The target is a bacterial (2,3-dihydroxybenzoyl)adenylate synthase, an enzyme that activates a building block of iron-scavenging siderophores. The sequence used may be just one of its domains.

Target sequence: MINRGGEKISAEEVENLVYRLPQVSQVAAVAMPDPEPGERLCVYVVPQPDAAVTLDGIRASMDEAGVSRFKLPERLIVVDELPTTKVGKIDKKALRAALAAPHR

Starting binder, a nanobody: QVQLVESGGGLVQAGGTLKLSCAASGSISSLNSLAWYRQAPGKQRELVASIFGESVTNYADSVKGRFTISKDNAENTLYLRMNSLKPEDTAVYYCKAIRQTPTGQYNYWGQGTQVTVSS

The two are predicted to dock like this:
Amino acid sequence: MINRGGEKISAEEVENLVYRLPQVSQVAAVAMPDPEPGERLCVYVVPQPDAAVTLDGIRASMDEAGVSRFKLPERLIVVDELPTTKVGKIDKKALRAALAAPHR
Amino acid sequence: QVQLVESGGGLVQAGGTLKLSCAASGSISSLNSLAWYRQAPGKQRELVASIFGESVTNYADSVKGRFTISKDNAENTLYLRMNSLKPEDTAVYYCKAIRQTPTGQYNYWGQGTQVTVSS
């Protein structure tokens, strides 16, 4: 569950909506630190081969589908692969930790 | 505009070690993700290793424990250290970078460097 300004949204709900995009192969939604109003919503995406994904494209598609404005992602990070735990699940702890580190 | 140039490939005996380098024409600290891919003859290009943020790494199962991806932000260079090489590691190795803005995703590929592992 991602908390944003005192309202909760389901990571699964966001991930399912982003998965509807034909350009998306994998997605993971996580909270990122934000001093106020709390946590920002970030999605990590692995695009389909030869596809491109942008934050504006994701937001526009979800907005056109009638998704509530607070459920729209505020940040997109495109990666080649998502990290997994030893049991094969997406390692959201690693994804959140990468957001907390200073950008270089 | 990011240009990527690989080096360090060559012919090596099974069990040997190579270190690949990928020099970038721009700052690699501003890139979303960096990766090494490889393509063996008659096969599809596959991800070998990737790194994003400072230290989040991923490896193909076939190379885990043998290969190490790393980067040097000051030198704008991505590395792949390959230990315990096997004939099945024979491929052209490609460096890839992703730069992204809210309105664009830009994938940059190097030209590739040949790695040949003889038994």
């Amino acid at each position: 569950m991602i908390n944003r300004g005192g309202e909760k949204i389901s990571a699964e709900e966001v991930e399912n909506l982003v998965y509807r995009l034909p350009q998306v192969s994998q997605v993971a939604a996580v909270a990122m630190p934000d001093p106020e109003p709390g946590e920002r919503l970030c999605v990590y995406v692995v695009p389909q081969p030869d596809a491109a994904v942008t934050l504006d494209g994701i937001r526009a598609s979800m907005d056109e589908a009638g998704v509530s404005r607070f459920k729209l992602p505020e940040r997109l990070i495109v990666v080649d692969e998502l990290p997994t735990t030893k049991v094969g699940k997406i390692d959201k702890k690693a994804l959140r930790a990468a957001l907390a580190a200073p950008h270089r | 505009q990011v240009q990527l140039v690989e080096s360090g490939g060559g012919l090596v005996q099974a069990g040997g070690t190579l270190k690949l380098s990928c020099a970038a024409s721009g700052s690699i600290s501003s890139l979303n993700s960096l990766a090494w891919y490889r393509q063996a003859p008659g096969k599809q290009r596959e991800l070998v290793a990737s790194i994003f943020g400072e230290s989040v790494t991923n490896y193909a199962d076939s190379v885990k424990g043998r290969f190490t991806i790393s980067k040097d932000n000051a030198e704008n260079t991505l590395y792949l250290r390959m230990n315990s090489l096997k004939p099945e590691d024979t491929a052209v190795y490609y460096c890839k970078a992703i730069r992204q803005t809210p309105t664009g995703q830009y994938n940059y590929w190097g030209q590739g460097t040949q790695v040949t592992v003889s038994s």

The site centres on a largely hydrophobic target strand, Leu76 to Val79, and the loop that follows it, with acidic Asp80 and Glu81 and then Pro83. Nearby are Tyr44, Pro47, the stretch from Ala51 to Leu55, and a helix carrying Ala94 and Ala98. All structures and outcomes here are predictions from a model, and real binding may differ.

Nanobody residues are numbered sequentially along the chain, and every mutation is in the nanobody. At the start, its Ser33, Ala35, Tyr37 and Lys96 surround target Asp80. Its Phe52 lies against target Tyr44 and Val79, while its Ile98 and Gln100 follow the strand. Each round is built on the running best and compared with it.

The first round makes S30D and L34V in CDR1, and the design ranks lower. Position 30 has no stable contact with the target as either serine or aspartate. Leu34 only grazes target Asp80, and valine loses even that, while binder Ala35 also leaves Asp80. The effect may be indirect, through the shape of the loop.

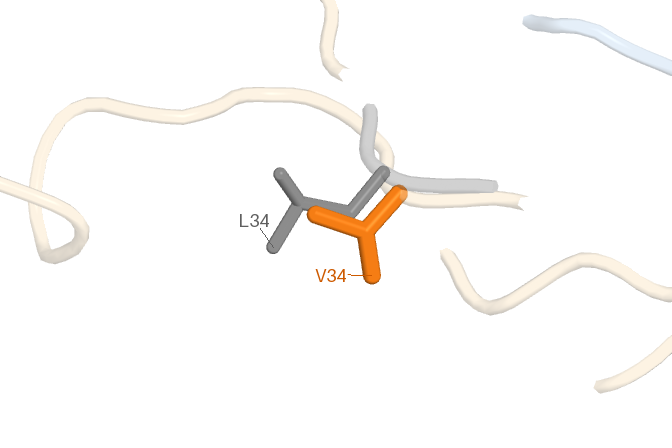
L34V, with no target residue near enough to draw; close-ups show old side chains in gray, new ones in orange and target residues in blue. Each close-up shows one of several predicted models, with close polar atoms joined by dashes; some don't hold up in repeat predictions, and the text doesn't count them.

V56L in CDR2 and T103P in CDR3 come next and rank worse. Leucine rests on target Pro83 as valine does, and position 103 stays at the fringe. Binder Phe52, however, trades target Pro83 and Leu95 for Ile77, perhaps nudged by its larger neighbour.

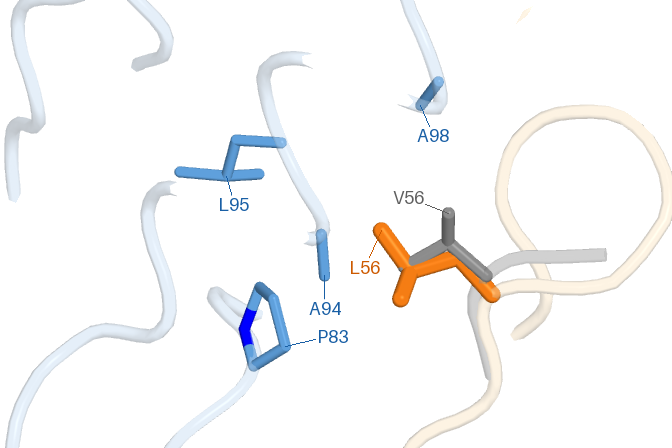
V56L with target Pro83, Ala94, Leu95 and Ala98.

The pair S30G and N58T is predicted to stabilize the complex. Asn58 in CDR2 lies against target Glu81 and hydrogen bonds to its backbone. Threonine also hydrogen bonds to Glu81 and adds contact with Pro83, a plausible fit for a side chain bearing both a hydroxyl and a methyl. Gly30 makes no steady contact, though an indirect contribution cannot be excluded. Both mutations enter the running best.

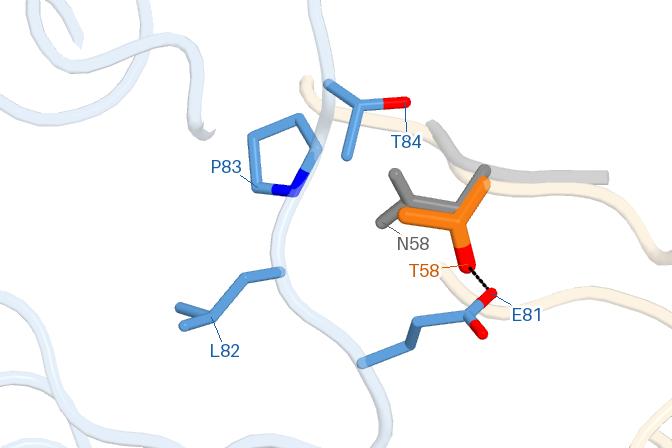
N58T with target Glu81, Leu82, Pro83 and Thr84.

With T103S and Q105Y in CDR3, the design ranks higher. Gln105 hydrogen bonds to the backbone of target Ala51 and Val53 and touches Ala52 and Val78. Tyrosine keeps the Ala51 bond and lies against Pro47, Ala51 and Val78, nonpolar surfaces that should suit a ring. Ser103 merely brushes target Thr54. Some contacts lapse, including the bond from binder Thr58 to Glu81, but both mutations are carried forward.

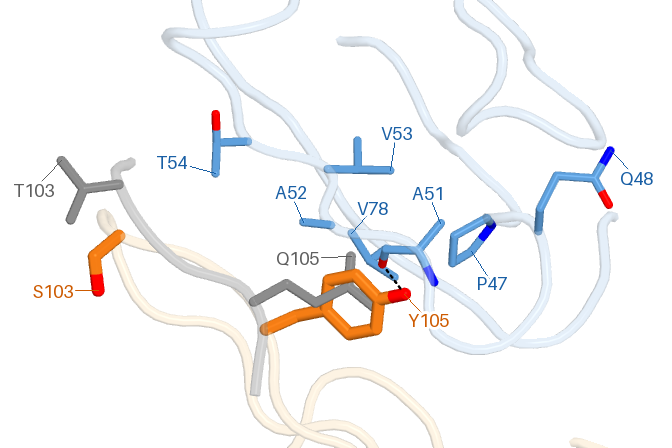
Q105Y and T103S with target Pro47, Ala51 to Thr54, and Val78.

F52I with V56W, both in CDR2, is expected to give a weaker binder. Phe52 spans target Tyr44, Val79, Pro83, Leu95 and Ala98, whereas isoleucine reaches only Val79 and Pro83. Tryptophan leaves Pro83 for the target helix at Ala94, Ala97 and Ala98. That new contact apparently does not make up for poorer filling of the hydrophobic patch.

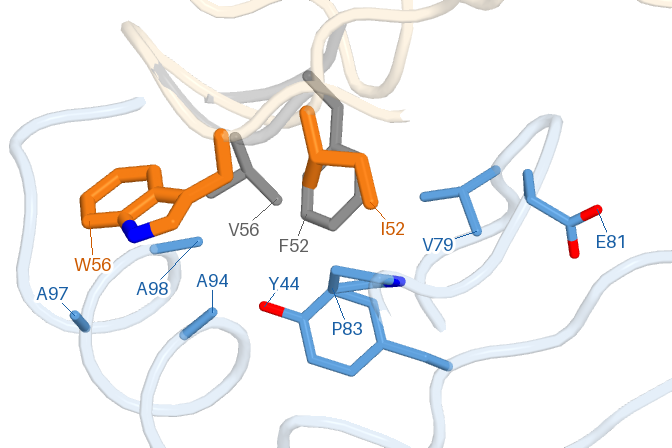
F52I and V56W with target Tyr44, Val79, Pro83, Ala94, Ala97 and Ala98.

At the same positions, F52L and V56P rank far lower. Leucine retains target Tyr44, Val79 and Ala98 but loses Pro83 and Leu95, and proline still touches Pro83. Binder Ser33 loses its hydrogen bond to the backbone of target Asp80. Proline restricts the backbone and has no amide hydrogen, so it may distort CDR2.

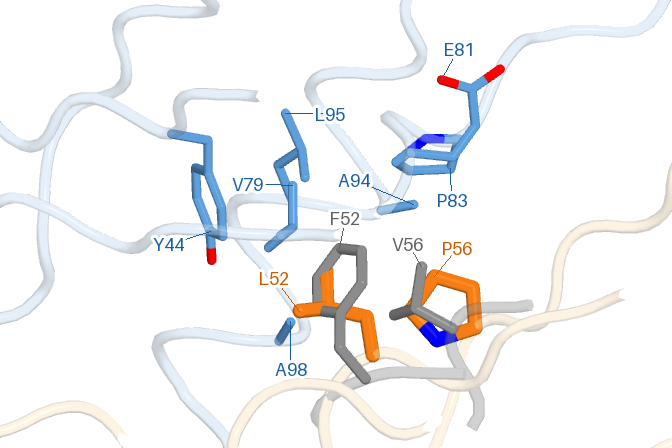
F52L and V56P with target Tyr44, Val79, Pro83, Leu95 and Ala98.

N32D and L34M in CDR1 leave the ranking about the same. Aspartate gives up the faint contact of Asn32 with target Ile77 and Val78, and methionine skims Asp80 just as leucine does. Gains and losses elsewhere seem to balance, and the running best is unchanged.

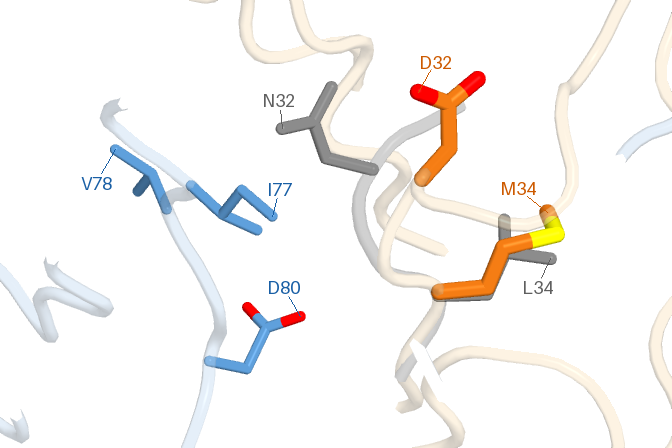
N32D and L34M with target Ile77, Val78 and Asp80.

When A35H is combined with Q100M, the design ranks much worse, and the model cannot place it reliably. In the running best, Ala35 sits against target Asp80, and Gln100 hydrogen bonds to the backbone of target Leu76 and Val78. Histidine may crowd the aspartate, and methionine lacks the side-chain amide that suits a strand edge. Either could be responsible.

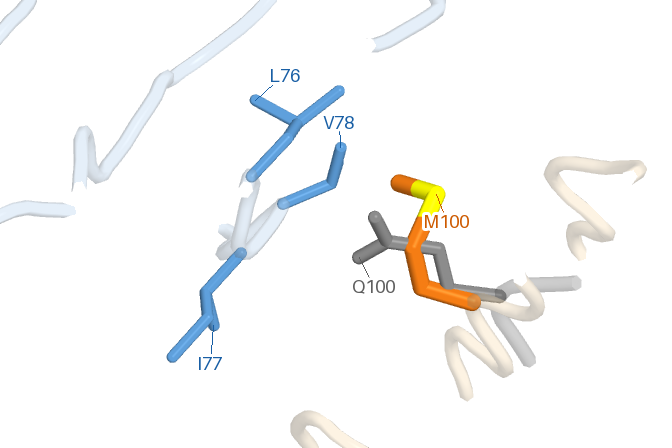
Q100M, laid onto the earlier design's pose, with target Leu76, Ile77 and Val78.

S103E and Y105R are predicted to destabilize the complex greatly, and the binding mode becomes uncertain. Ser103 has little contact to lose, but Tyr105 covers target Pro47, Ala51 and Val78. A charged, flexible arginine is probably a poor match for that surface, although the glutamate may also contribute.

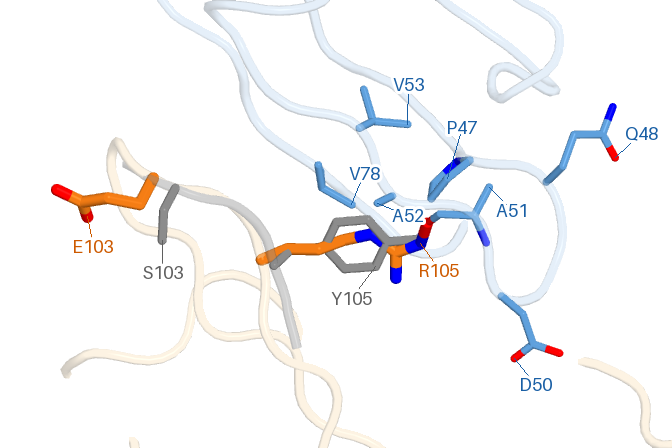
Y105R and S103E with target Pro47, Asp50, Ala51, Val53 and Val78.

The next round brings S50V and I98V, which rank far worse and yield no dependable placement. Ser50 lies at the edge of target Asp80 and Glu81, while Ile98 rests on Val78, Val79 and Asp80. Shortening the isoleucine could leave a gap over the strand, and valine at 50 puts a nonpolar branch near acidic groups.

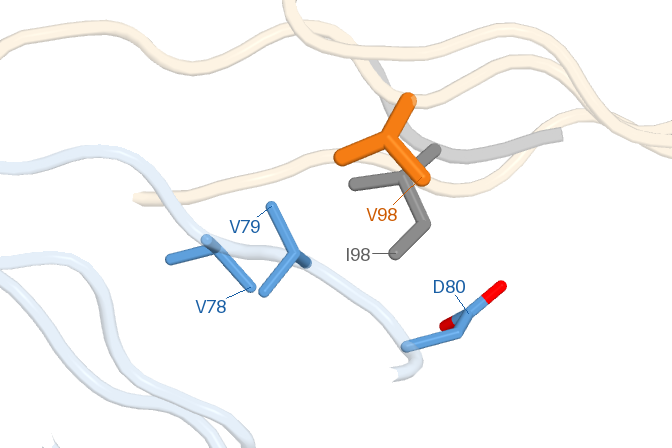
I98V with target Val78, Val79 and Asp80.

A35N together with S50T is expected to make a much weaker binder. Asparagine has only marginal contact with target Asp80, where alanine fits closely, and threonine just brushes Glu81. Binder Ser33 loses both its hydrogen bonding to Asp80 and its contact with target Val79. Even modest extra bulk may push the aspartate out of place.

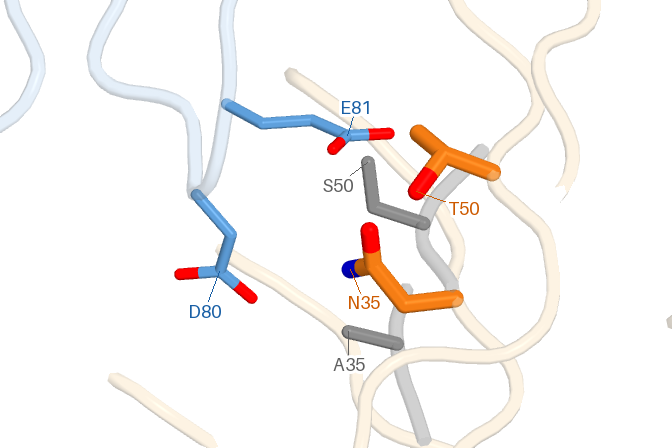
A35N and S50T with target Asp80 and Glu81.

Introducing L34R and S50H lowers the ranking. Histidine does much more than serine, touching target Val79, Asp80 and Glu81 and hydrogen bonding to the backbone of the latter two, while Arg34 makes no lasting contact. Yet binder Ala35 leaves Asp80, and Ser33 loses Val79 and its bond to the Asp80 backbone. New contacts may be worth little when they displace existing ones.

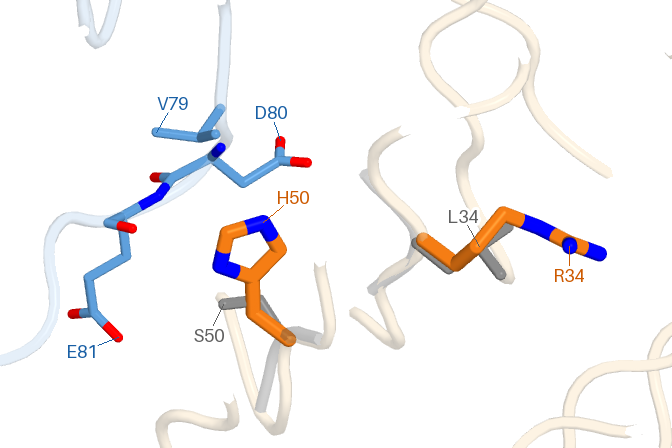
S50H and L34R with target Val79, Asp80 and Glu81.

For A35I and G104T, the prediction is a strongly destabilized complex. Isoleucine still contacts target Asp80, but binder Ser33 again loses its hydrogen bonding to that residue, which fits the idea of crowding at position 35. Thr104 stays peripheral, near target Thr54, though replacing glycine may also strain CDR3.

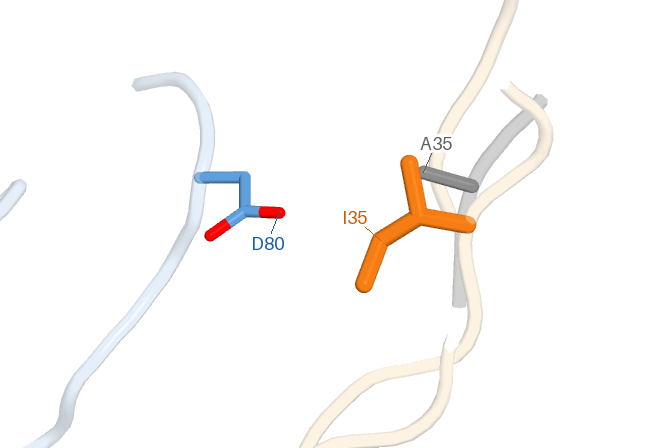
A35I with target Asp80.

R99Y and S103G in CDR3 rank better. Neither arginine nor tyrosine at 99 holds a steady target contact. Where Ser103 only grazes target Thr54, glycine forms a backbone-to-backbone hydrogen bond with Leu55, possibly because it lets the loop turn more freely. Binder Phe52 also shifts from target Pro83 and Leu95 to Ile77. The credit cannot be divided, and both mutations join the running best.

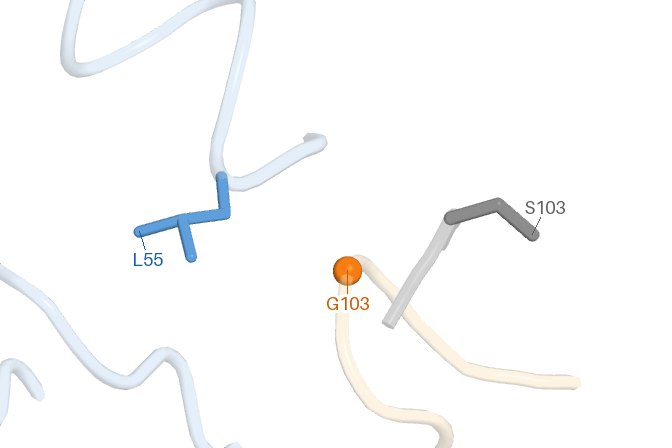
S103G with target Leu55, the old binder laid onto the new pose.

A35G and F52L produce essentially no change in rank. Glycine loosens the contact with target Asp80, and leucine keeps Tyr44, Val79 and Ala98 but not Ile77. Binder Leu31 now meets target Ile77, Ala98 and Leu99, perhaps compensating. Leucine at 52 can thus be tolerated, which casts suspicion on the proline it was paired with earlier, although the background differs. Neither mutation is kept.

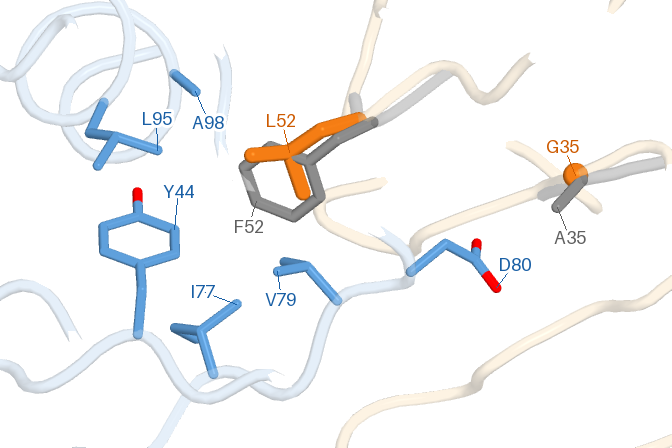
F52L and A35G with target Tyr44, Ile77, Val79, Asp80, Leu95 and Ala98.

With F52H and V56T, the ranking falls steeply. Histidine hydrogen bonds to target Tyr44 but loses Ile77 and Ala98. Threonine stays on Pro83 and trades nonpolar contact with Ala94 for a bond to its backbone. Binder Ser33 and Gly103 lose their bonds to the target backbone. Polar groups appear to be a poor substitute for hydrophobic cover here.

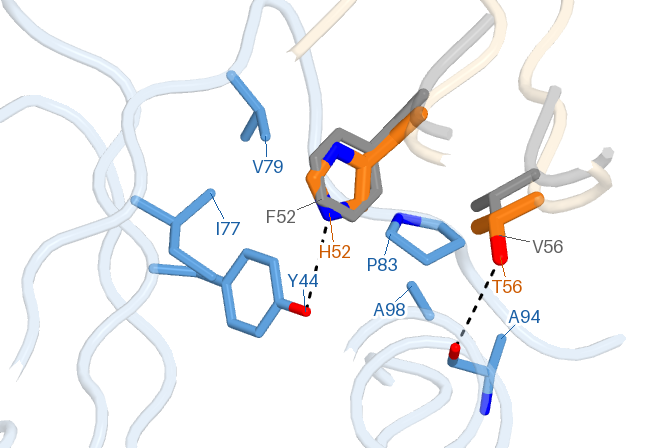
F52H and V56T with target Tyr44, Ile77, Val79, Pro83, Ala94 and Ala98.

Making F52S and Q100S gives what is expected to be a far weaker binder, with no trustworthy position on the target. Serine is probably too small and polar to replace Phe52 over target Tyr44, Ile77, Val79 and Ala98. It may also be too short to reach the Val78 backbone as Gln100 does.

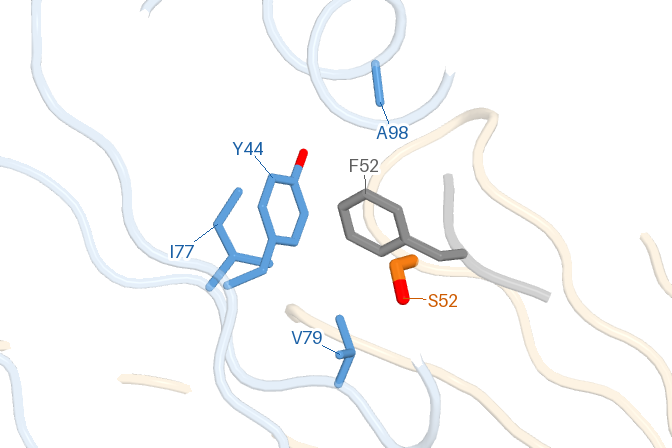
F52S with target Tyr44, Ile77, Val79 and Ala98.

A35R and T58R rank much lower, and the model again finds no convincing arrangement. Arginine might seem a natural partner for target Asp80 and Glu81. But Ala35 sits directly against Asp80, and Thr58 against Glu81 and Pro83, so lack of room may outweigh any charge attraction.

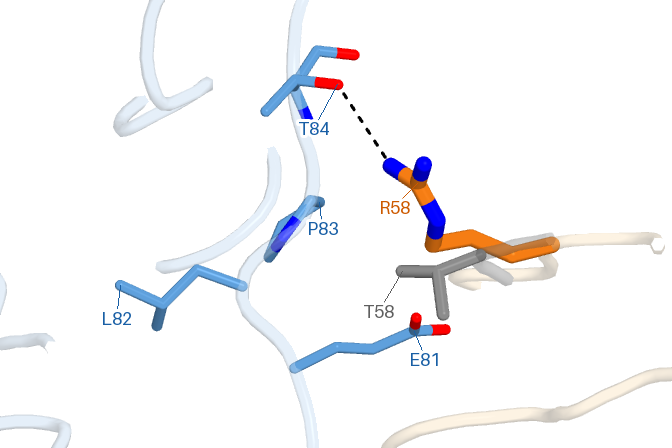
T58R with target Glu81, Leu82, Pro83 and Thr84.

The overall best is the design from the R99Y and S103G round. Relative to the start it carries S30G, N58T, R99Y, T103G and Q105Y, and it ranks far higher, with a confidently predicted interface.

Final sequence: QVQLVESGGGLVQAGGTLKLSCAASGSISGLNSLAWYRQAPGKQRELVASIFGESVTTYADSVKGRFTISKDNAENTLYLRMNSLKPEDTAVYYCKAIYQTPGGYYNYWGQGTQVTVSS

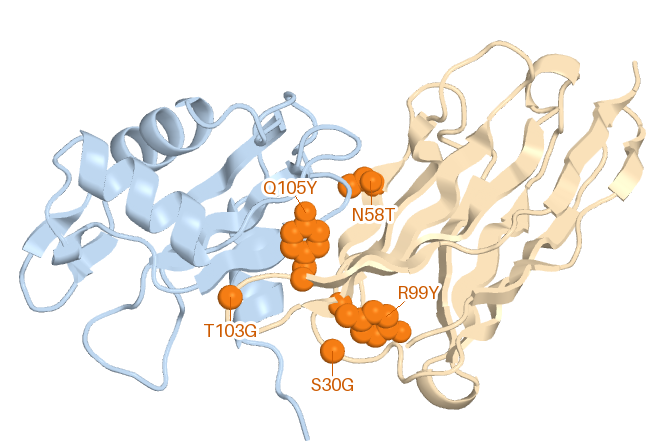
The final complex, with the target in pale blue, the binder in pale orange and side chains that differ from the start as orange spheres.

Because mutations came in pairs, the preferences at single positions are inferences. Above all, the predictions favor a close polar fit around target Asp80, with hydrogen bonds from binder Ser33 and Tyr37, a salt bridge from Lys96, and a small residue at 35. Every variant with something larger than alanine there ranks far lower, and every variant that loses the bond from Ser33 to the Asp80 backbone also ranks lower.

Over target Tyr44, Ile77, Val79 and Ala98, they favor a large hydrophobic side chain at binder position 52, phenylalanine or in one setting leucine. Beside it, compact Val56 and Thr58 cover target Pro83. Along the target strand, they favor Ile98 for nonpolar contact and Gln100 for hydrogen bonding to the backbone. At the tip of CDR3, they favor Gly103 against the backbone of target Leu55, and Tyr105 over Val53 and Val78.

The changes to avoid, on these predictions, are added bulk at binder positions 35 and 50, polar residues at 52, proline at 56, and charged side chains at 58 or 105.